# Reshaping a minibinder against a Shinella cupin

The starting design was a 74-residue minibinder that laid its beta strands against a putative enzyme of the cupin superfamily, from an unclassified Shinella.

Target sequence: MSKSSFHRLHQHGDIVKGMQDIGLSFPDLVLEGNPQEKAHIFYDRPLSQATIGIWESESGTLRFDPYPFDELCIIVEGEVSLVDESGQQDAFKAGDLFIIEKQFRGLWVMPRRLRKFFVELKTA

Starting design: NVFADAENLEEIKDVLERYGFEQVSELEADDDDVTITFFRNKNIRAIVKAYAENIYTVEIYFPGGDVIYIVLER

In silico complex, binder last:
């Protein structure tokens, strides 16, 4: 079957299947909580420079050293606070957008369940 | 290229496991167009993507920010 050239994205994942449980992507980076993850990927093509999906995590805190991706985050539900090694910090809630770069080192703090669309950028 | 003789997703996974990586999780994208498998060896992370038409990518993320990106067409 041919595939469509445009796609509606849904904040709860695939319209039929929802999101898949993926457990803990970084289990030894978890400082607090048990931030179990779910996700669905809407777009990933060979030779494209982006992966686009929806991701959800239960509450928790992780320490990245460094964050592994350049990523655009679009918060749909919940809140995340970022605290870098210099103590600079900001918080993002539903409706907010931010970019996190792979050089980020610090805390990723989710005081409650967080759901975000994301665009993960492939970099050399 | 340590993946030179790997012909499919399972052989690519086998190569990573021989280098000490363990599979952490796996998910399938919309319409099963791509399978994405996450691996870890201590603080080194690898992501294997299996696309249609026997195209695979391997991304290896090292501490300090270095990245290796490999495309395999079979």
């Amino acid at each position: 079957m041919s595939k469509s050239s445009f796609h509606r994205l849904h904040q709860h994942g695939d319209i039929v299947k929802g999101m898949q449980d993926i457990g803990l992507s970084f289990p030894d980076l978890v400082l607090e909580g048990n931030p179990q993850e779910k996700a669905h990927i809407f777009y990933d093509r060979p030779l494209s420079q982006a992966t686009i999906g929806i991701w959800e995590s239960e509450s928790g805190t992780l320490r990245f050293d460094p964050y592994p991706f350049d990523e655009l985050c679009i918060i749909v539900e919940g809140e995340v606070s970022l605290v870098d090694e210099s103590g600079q910090q900001d918080a993002f809630k539903a409706g907010d957008l931010f970019i996190i770069e792979k050089q980020f080192r610090g805390l990723w703090v989710m005081p409650r369940r967080l759901r975000k669309f994301f665009v993960e950028l492939k970099t050399a | 290229n340590v993946f030179a003789d790997a012909e499919n997703l399972e052989e690519i996974k086998d190569v990573l496991e021989r280098y000490g990586f363990e599979q952490v999780s796996e998910l399938e994208a919309d319409d099963d167009d791509v399978t994405i498998t996450f691996f870890r060896n201590k603080n080194i992370r690898a992501i294997v993507k299996a696309y249609a038409e026997n195209i695979y990518t391997v991304e290896i993320y090292f501490p300090g920010g270095d990245v290796i990106y490999i495309v395999l067409e079979r």

The binder's first strand ran along the target's Gln20, Ile22 and Ile41, with Asp30 hydrogen bonded to Ile41, backbone to backbone. Further across the sheet, the binder's Lys49 and Tyr51 met the target's Asp44, and its Tyr61 rested on the target's Pro68 and Phe69.

Computation, not experiment, supplied these structures and decided whether each mutation helped, hurt or preserved binding. Every mutation was in the binder, and each mutant was built from and compared with the reference, the best design up to that point.

## Tyrosine 51 to glutamate

We began with Tyr51, which hydrogen bonded to the target's Asp44 and lay against Asp44, Arg45 and Pro46. With glutamate there, the design ranked worse and could not be placed reliably. Losing the ring and bringing an acid toward Asp44 probably both hurt.

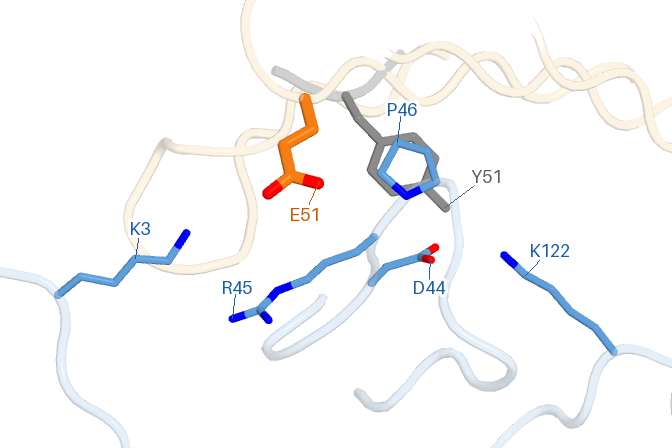
Tyrosine 51 to glutamate near Asp44, Arg45 and Pro46, with the old side chain gray, the new one orange and target residues blue. Throughout, dashed lines are the polar contacts of just the one model drawn; only those that persist from model to model count as bonds in the text.

## Aspartate 33 to asparagine, isoleucine 47 to alanine

Asp33 formed a salt bridge with the target's Lys3, and Ile47 leaned on the target's Phe69. Mutating both left the ranking about level. Asn33 only grazed Lys3 and Ala47 had no lasting partner, so neither original contact seemed essential.

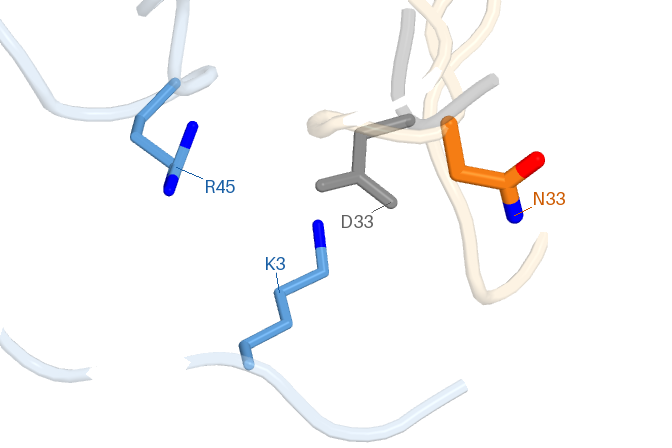
Aspartate 33 to asparagine, with the target's Lys3 and Arg45.

## Glutamate 28 to threonine, tyrosine 51 to glutamate

Glutamate again replaced Tyr51 beside the target's Asp44, joined by a mutation at Glu28, whose backbone bonded to the target's Gln20. The modelled interaction got far weaker, with no dependable pose. Threonine may have added to the damage, but was never tried alone.

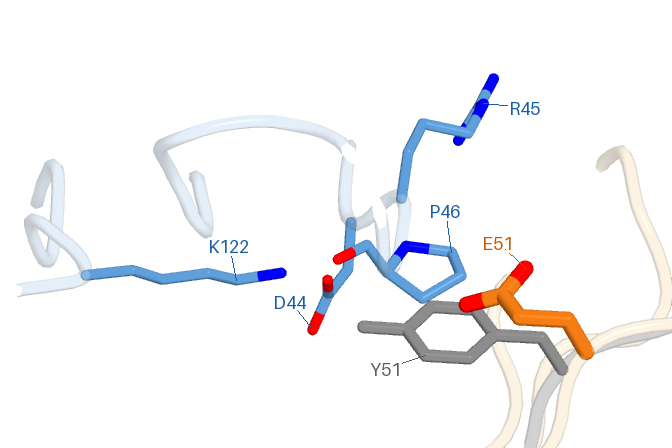
Tyrosine 51 to glutamate, with the target's Asp44, Arg45, Pro46 and Lys122.

## Alanine 29 to glycine

Ala29 rested on the target's Ile41. Removing its methyl group made little difference to predicted binding. Glycine scarcely reached Ile41, but the binder's Asp33 gained a salt bridge to the target's Arg45, perhaps compensating.

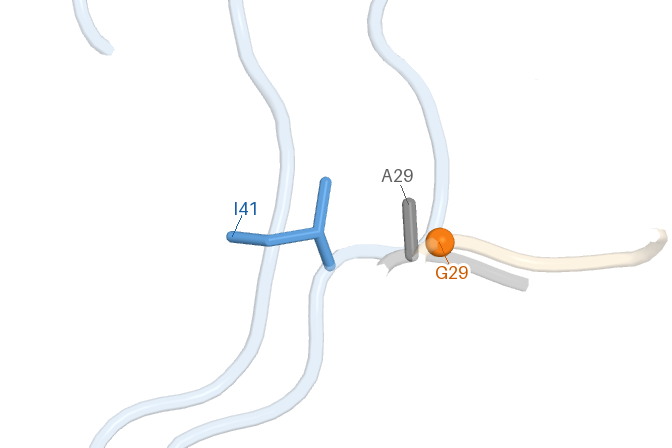
Alanine 29 to glycine beside the target's Ile41.

## Alanine 29 to glycine, tyrosine 69 to aspartate

The same trimming beside the target's Ile41 was paired with mutation of Tyr69, which just brushed the target's Lys122. Again the ranking held. Asp69 found no steady partner, and the tyrosine had apparently offered little to lose.

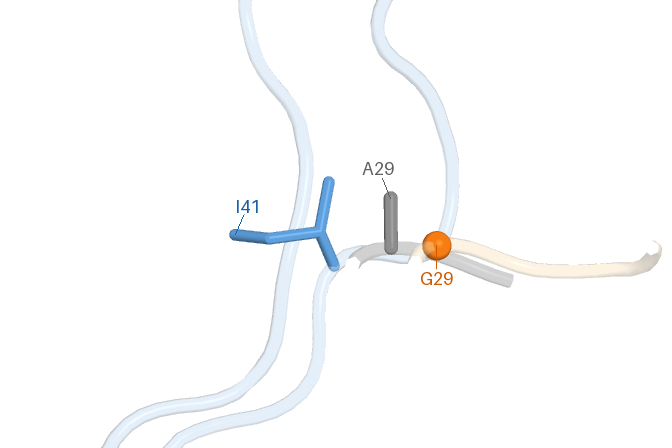
Alanine 29 to glycine, with the target's Ile41.

## Tyrosine 61 to leucine

Tyr61 covered the target's Pro68 and Phe69. The leucine mutant ranked about the same. It retained only Phe69, suggesting that a smaller hydrophobic group sufficed. The starting design was still the reference.

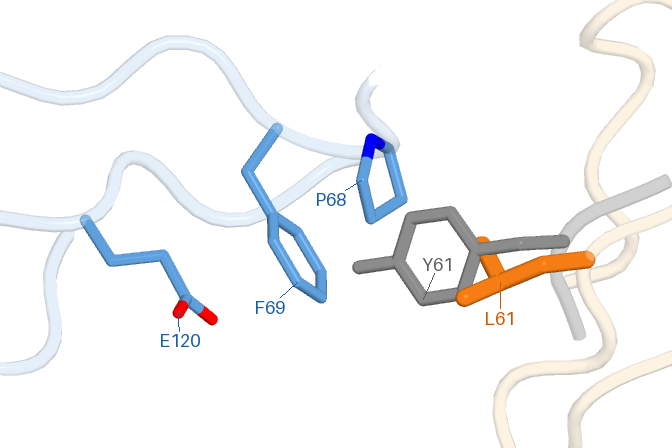
Tyrosine 61 to leucine near the target's Pro68, Phe69 and Glu120.

## Serine 25 to asparagine, alanine 29 to glycine, aspartate 33 to leucine, phenylalanine 39 to leucine

Here the binder's Ser25 touched the target's Ile22, Ala29 its Ile41 and Asp33 its Lys3, while Phe39 had no consistent contact. Together, the four mutations were predicted to boost binding, and this mutant became the reference.

Asn25 added a hydrogen bond to the target's Ser25. Leu33 settled against the target's Ile41 and Asp44, and Leu39 against its Pro27, while Gly29 made only glancing contact. The binder's Asp31 also paired with the target's Arg45. Extra hydrophobic packing plausibly helped, though no single mutation could claim the gain.

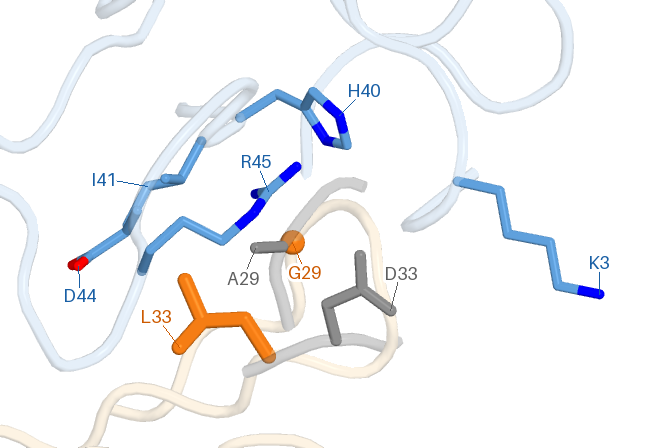
Aspartate 33 to leucine and alanine 29 to glycine, near the target's Lys3, Ile41 and Asp44.

## Tyrosine 51 to aspartate

Tyr51 now hydrogen bonded to the target's Lys122 as well as Asp44, and still lay along Arg45 and Pro46. Aspartate ranked far worse. It held no stable contact, and the binder's Ile55 lost the target's Pro46. Like glutamate, it probably offered too little surface and an unwelcome charge.

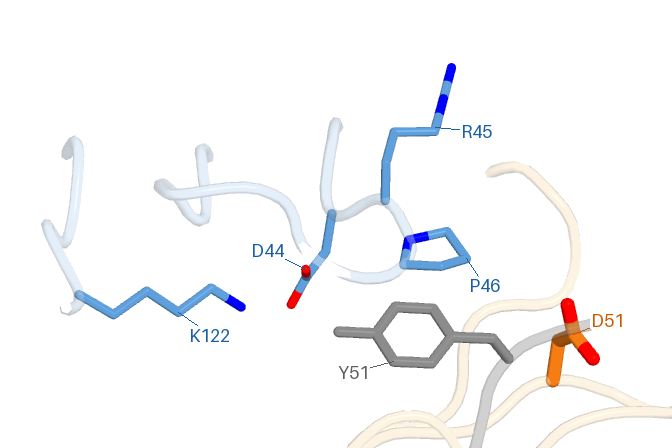
Tyrosine 51 to aspartate amid the target's Asp44, Arg45, Pro46 and Lys122.

## Valine 67 to threonine, tyrosine 69 to aspartate

Val67 skimmed the target's Thr123, while Tyr69 touched its Ala124 and bonded to its Pro46 backbone. The modelled interaction was essentially unchanged by the pair. Both new residues engaged Thr123, Asp69 through a hydrogen bond, in what looked like an even trade.

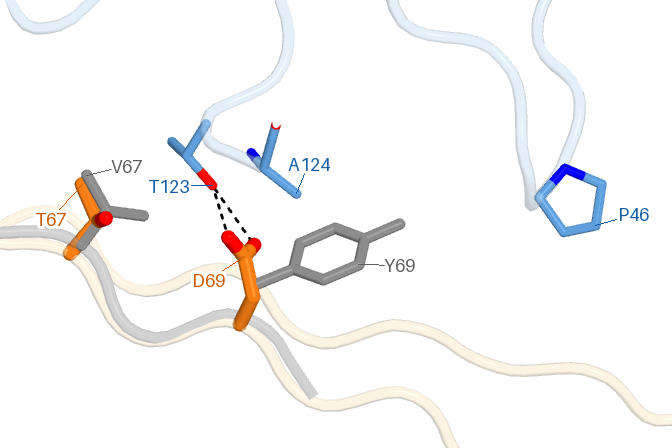
Tyrosine 69 to aspartate and valine 67 to threonine, with the target's Pro46, Thr123 and Ala124.

## Glutamate 28 to glutamine, leucine 39 to tyrosine

Glu28 held the target's Gln20 through its backbone, and Leu39 sat on the target's Pro27. This mutant ranked alongside the reference. Gln28 kept the bond, which needed no side-chain charge, and Tyr39 exchanged Pro27 for packing and a hydrogen bond at the target's Asp28.

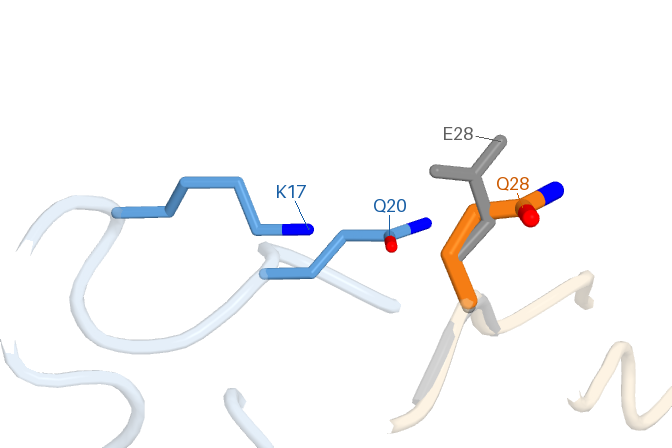
Glutamate 28 to glutamine near the target's Lys17 and Gln20.

## Lysine 42 to alanine

Lys42, in a loop, lay against the target's Asp28. Shortening it to alanine preserved predicted binding. The contact survived, so the positive charge was probably contributing little.

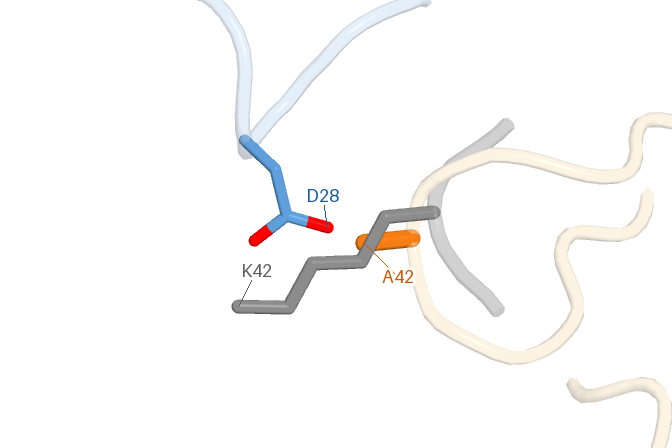
Lysine 42 to alanine beside the target's Asp28.

## Valine 71 to arginine

Val71 had no regular contact with the target. With arginine, the modelled interaction got stronger, and the mutation was carried into a new reference. Arg71 only brushed the target's Pro46 and Leu47, which hardly explained the gain. The benefit may have been indirect, since the binder's Glu59 and Tyr61 gained hydrogen bonds to the target's Thr123.

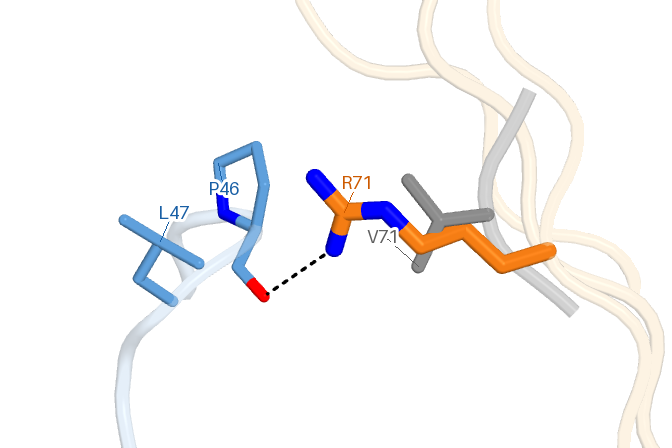
Valine 71 to arginine, with the target's Pro46 and Leu47.

## Asparagine 25 to serine, glycine 29 to alanine, leucine 39 to phenylalanine, arginine 71 to valine

These mutations restored four starting residues. Asn25 had bonded to the target's Ile22 and Ser25, Leu39 now touched its Asp28, and Gly29 and Arg71 made only light contacts. The reversal was predicted to diminish binding. Position 25 lost its hydrogen bonds, and positions 39 and 71 lost touch. Even the retained Leu33 let go, hinting that its fit depended on the other residues.

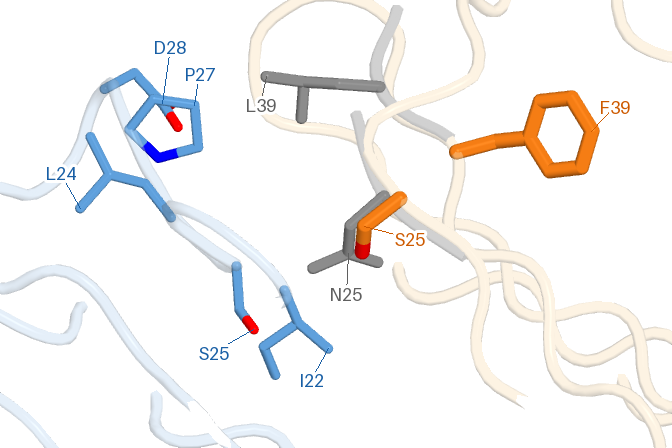
Asparagine 25 to serine and leucine 39 to phenylalanine, near the target's Ile22, Ser25, Pro27 and Asp28.

## Leucine 33 to glycine

Leu33 nestled against the target's Ile41 and Asp44. The glycine mutant ranked worse, and both contacts vanished. This single mutation suggested that leucine's bulk mattered in this reference, although glycine might also have loosened the strand.

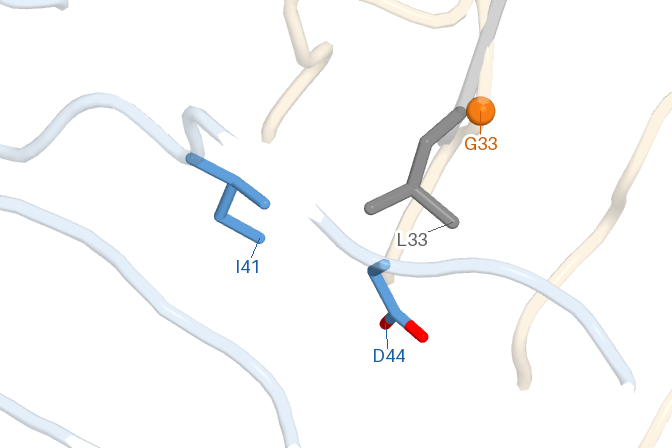
Leucine 33 to glycine, with the target's Ile41 and Asp44.

## Glutamate 26 to alanine

Glu26 bonded to the target's Gln20 through its backbone. Alanine left predicted binding where it was. The bond remained, as one would expect when the main chain does the work.

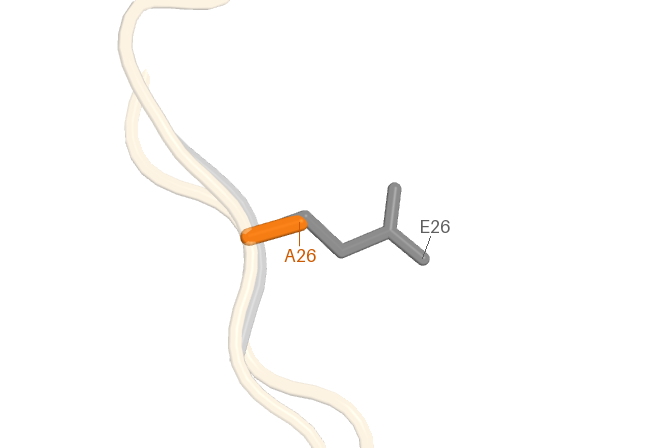
Glutamate 26 to alanine, with no target residue near enough to draw.

## Valine 24 to leucine, asparagine 43 to lysine

Val24 grazed the target's Ile22, Leu24, Ser25 and Pro27, and Asn43 barely reached its Asp28. The double mutant ranked better and took over as the reference. The binder's new Leu24 packed against the target's Pro27, as Leu39 did once more, whereas Lys43 found no steady partner. Better coverage of the proline was a plausible cause, but the mutations were not separated.

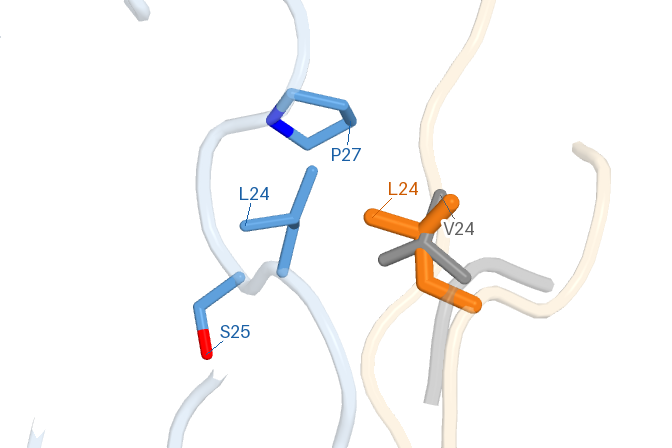
Valine 24 to leucine beside the target's Leu24, Ser25 and Pro27.

## Leucine 24 to phenylalanine, leucine 33 to histidine, arginine 45 to serine, tyrosine 51 to alanine

The binder's Leu24 covered the target's Pro27, Leu33 its Ile41, and Tyr51 its Asp44 through Pro46. The binder's Arg45 engaged the target's Ser25, Phe26 and, by a salt bridge, Asp28. Replacing all four made the modelled interaction much weaker, and no reliable arrangement emerged. Losing Tyr51 fitted the earlier pattern, but the blame could not be divided.

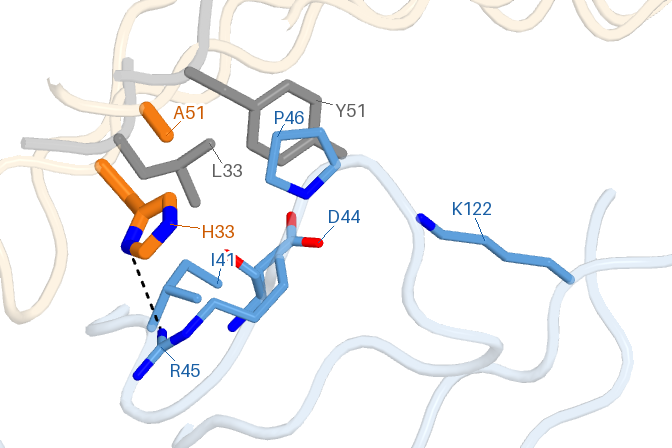
Tyrosine 51 to alanine and leucine 33 to histidine, near the target's Ile41, Asp44, Arg45 and Pro46.

## Threonine 35 to valine, threonine 37 to methionine

Thr35 lightly touched the target's Ile41, and Thr37 its Ser25. The ranking scarcely moved with the pair. Both new side chains packed more closely, but the binder's Arg45 lost its bond to the target's Ser25 backbone, possibly cancelling the benefit.

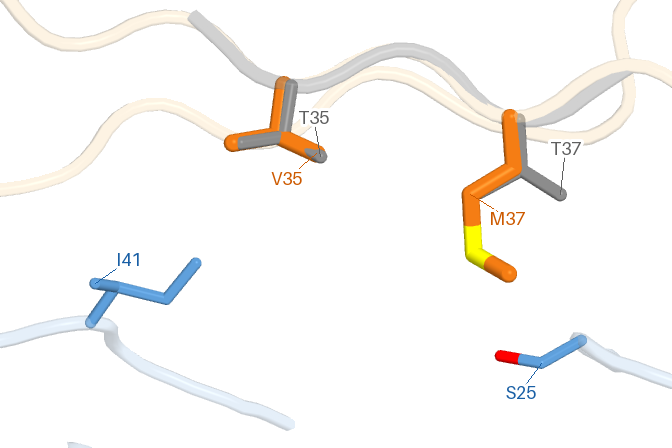
Threonine 37 to methionine and threonine 35 to valine, with the target's Ser25 and Ile41.

## Threonine 37 to methionine, asparagine 41 to aspartate

Mutation of Thr37, beside the target's Ser25, was now combined with one at Asn41, a loop residue without a steady contact. Predicted binding stayed much the same. Asp41 remained unengaged, and Met37's packing on Ser25 again came with the loss of the binder's Arg45 hydrogen bond.

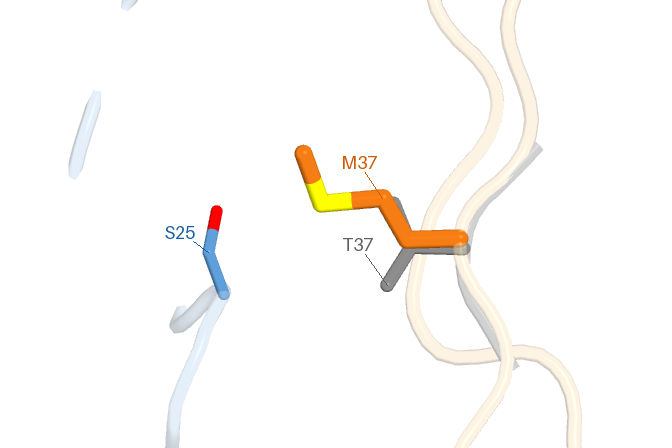
Threonine 37 to methionine next to the target's Ser25.

## The final design and what the target favored

The best design was the reference that had gained Leu24 and Lys43, and it also carried Asn25, Gly29, Leu33, Leu39 and Arg71. It ranked far better than the start, with a confidently predicted interface.

Final design: NVFADAENLEEIKDVLERYGFEQLNELEGDDDLVTITFLRNKKIRAIVKAYAENIYTVEIYFPGGDVIYIRLER

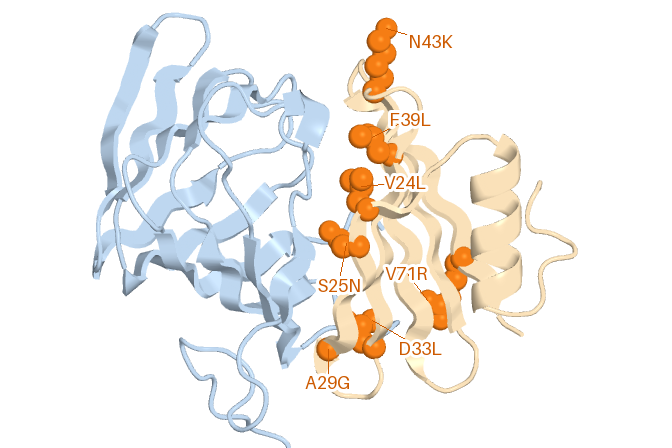
The final complex, with the target pale blue, the binder pale orange and side chains that differ from the start as orange spheres.

Above all, the predictions favored keeping tyrosine at binder position 51, with its ring along the target's Asp44, Arg45 and Pro46 and its hydroxyl available for hydrogen bonds. They favored leucine at 33 against the target's Ile41 and, as parts of combined mutations, leucines at 24 and 39 over its Pro27 and asparagine at 25. Arginine at 71 helped for less obvious reasons.

The binder's first strand supplied backbone bonds, with some side-chain freedom at 26 and 28. Its Asp31, Arg45 and Lys49 met opposite charges on the target's Arg45, Asp28 and Asp44, respectively, though none was tested alone. Extra packing from positions 35 and 37 brought no predicted gain. The things to avoid were an acid at 51, glycine at 33, and stripping several packing contacts at once.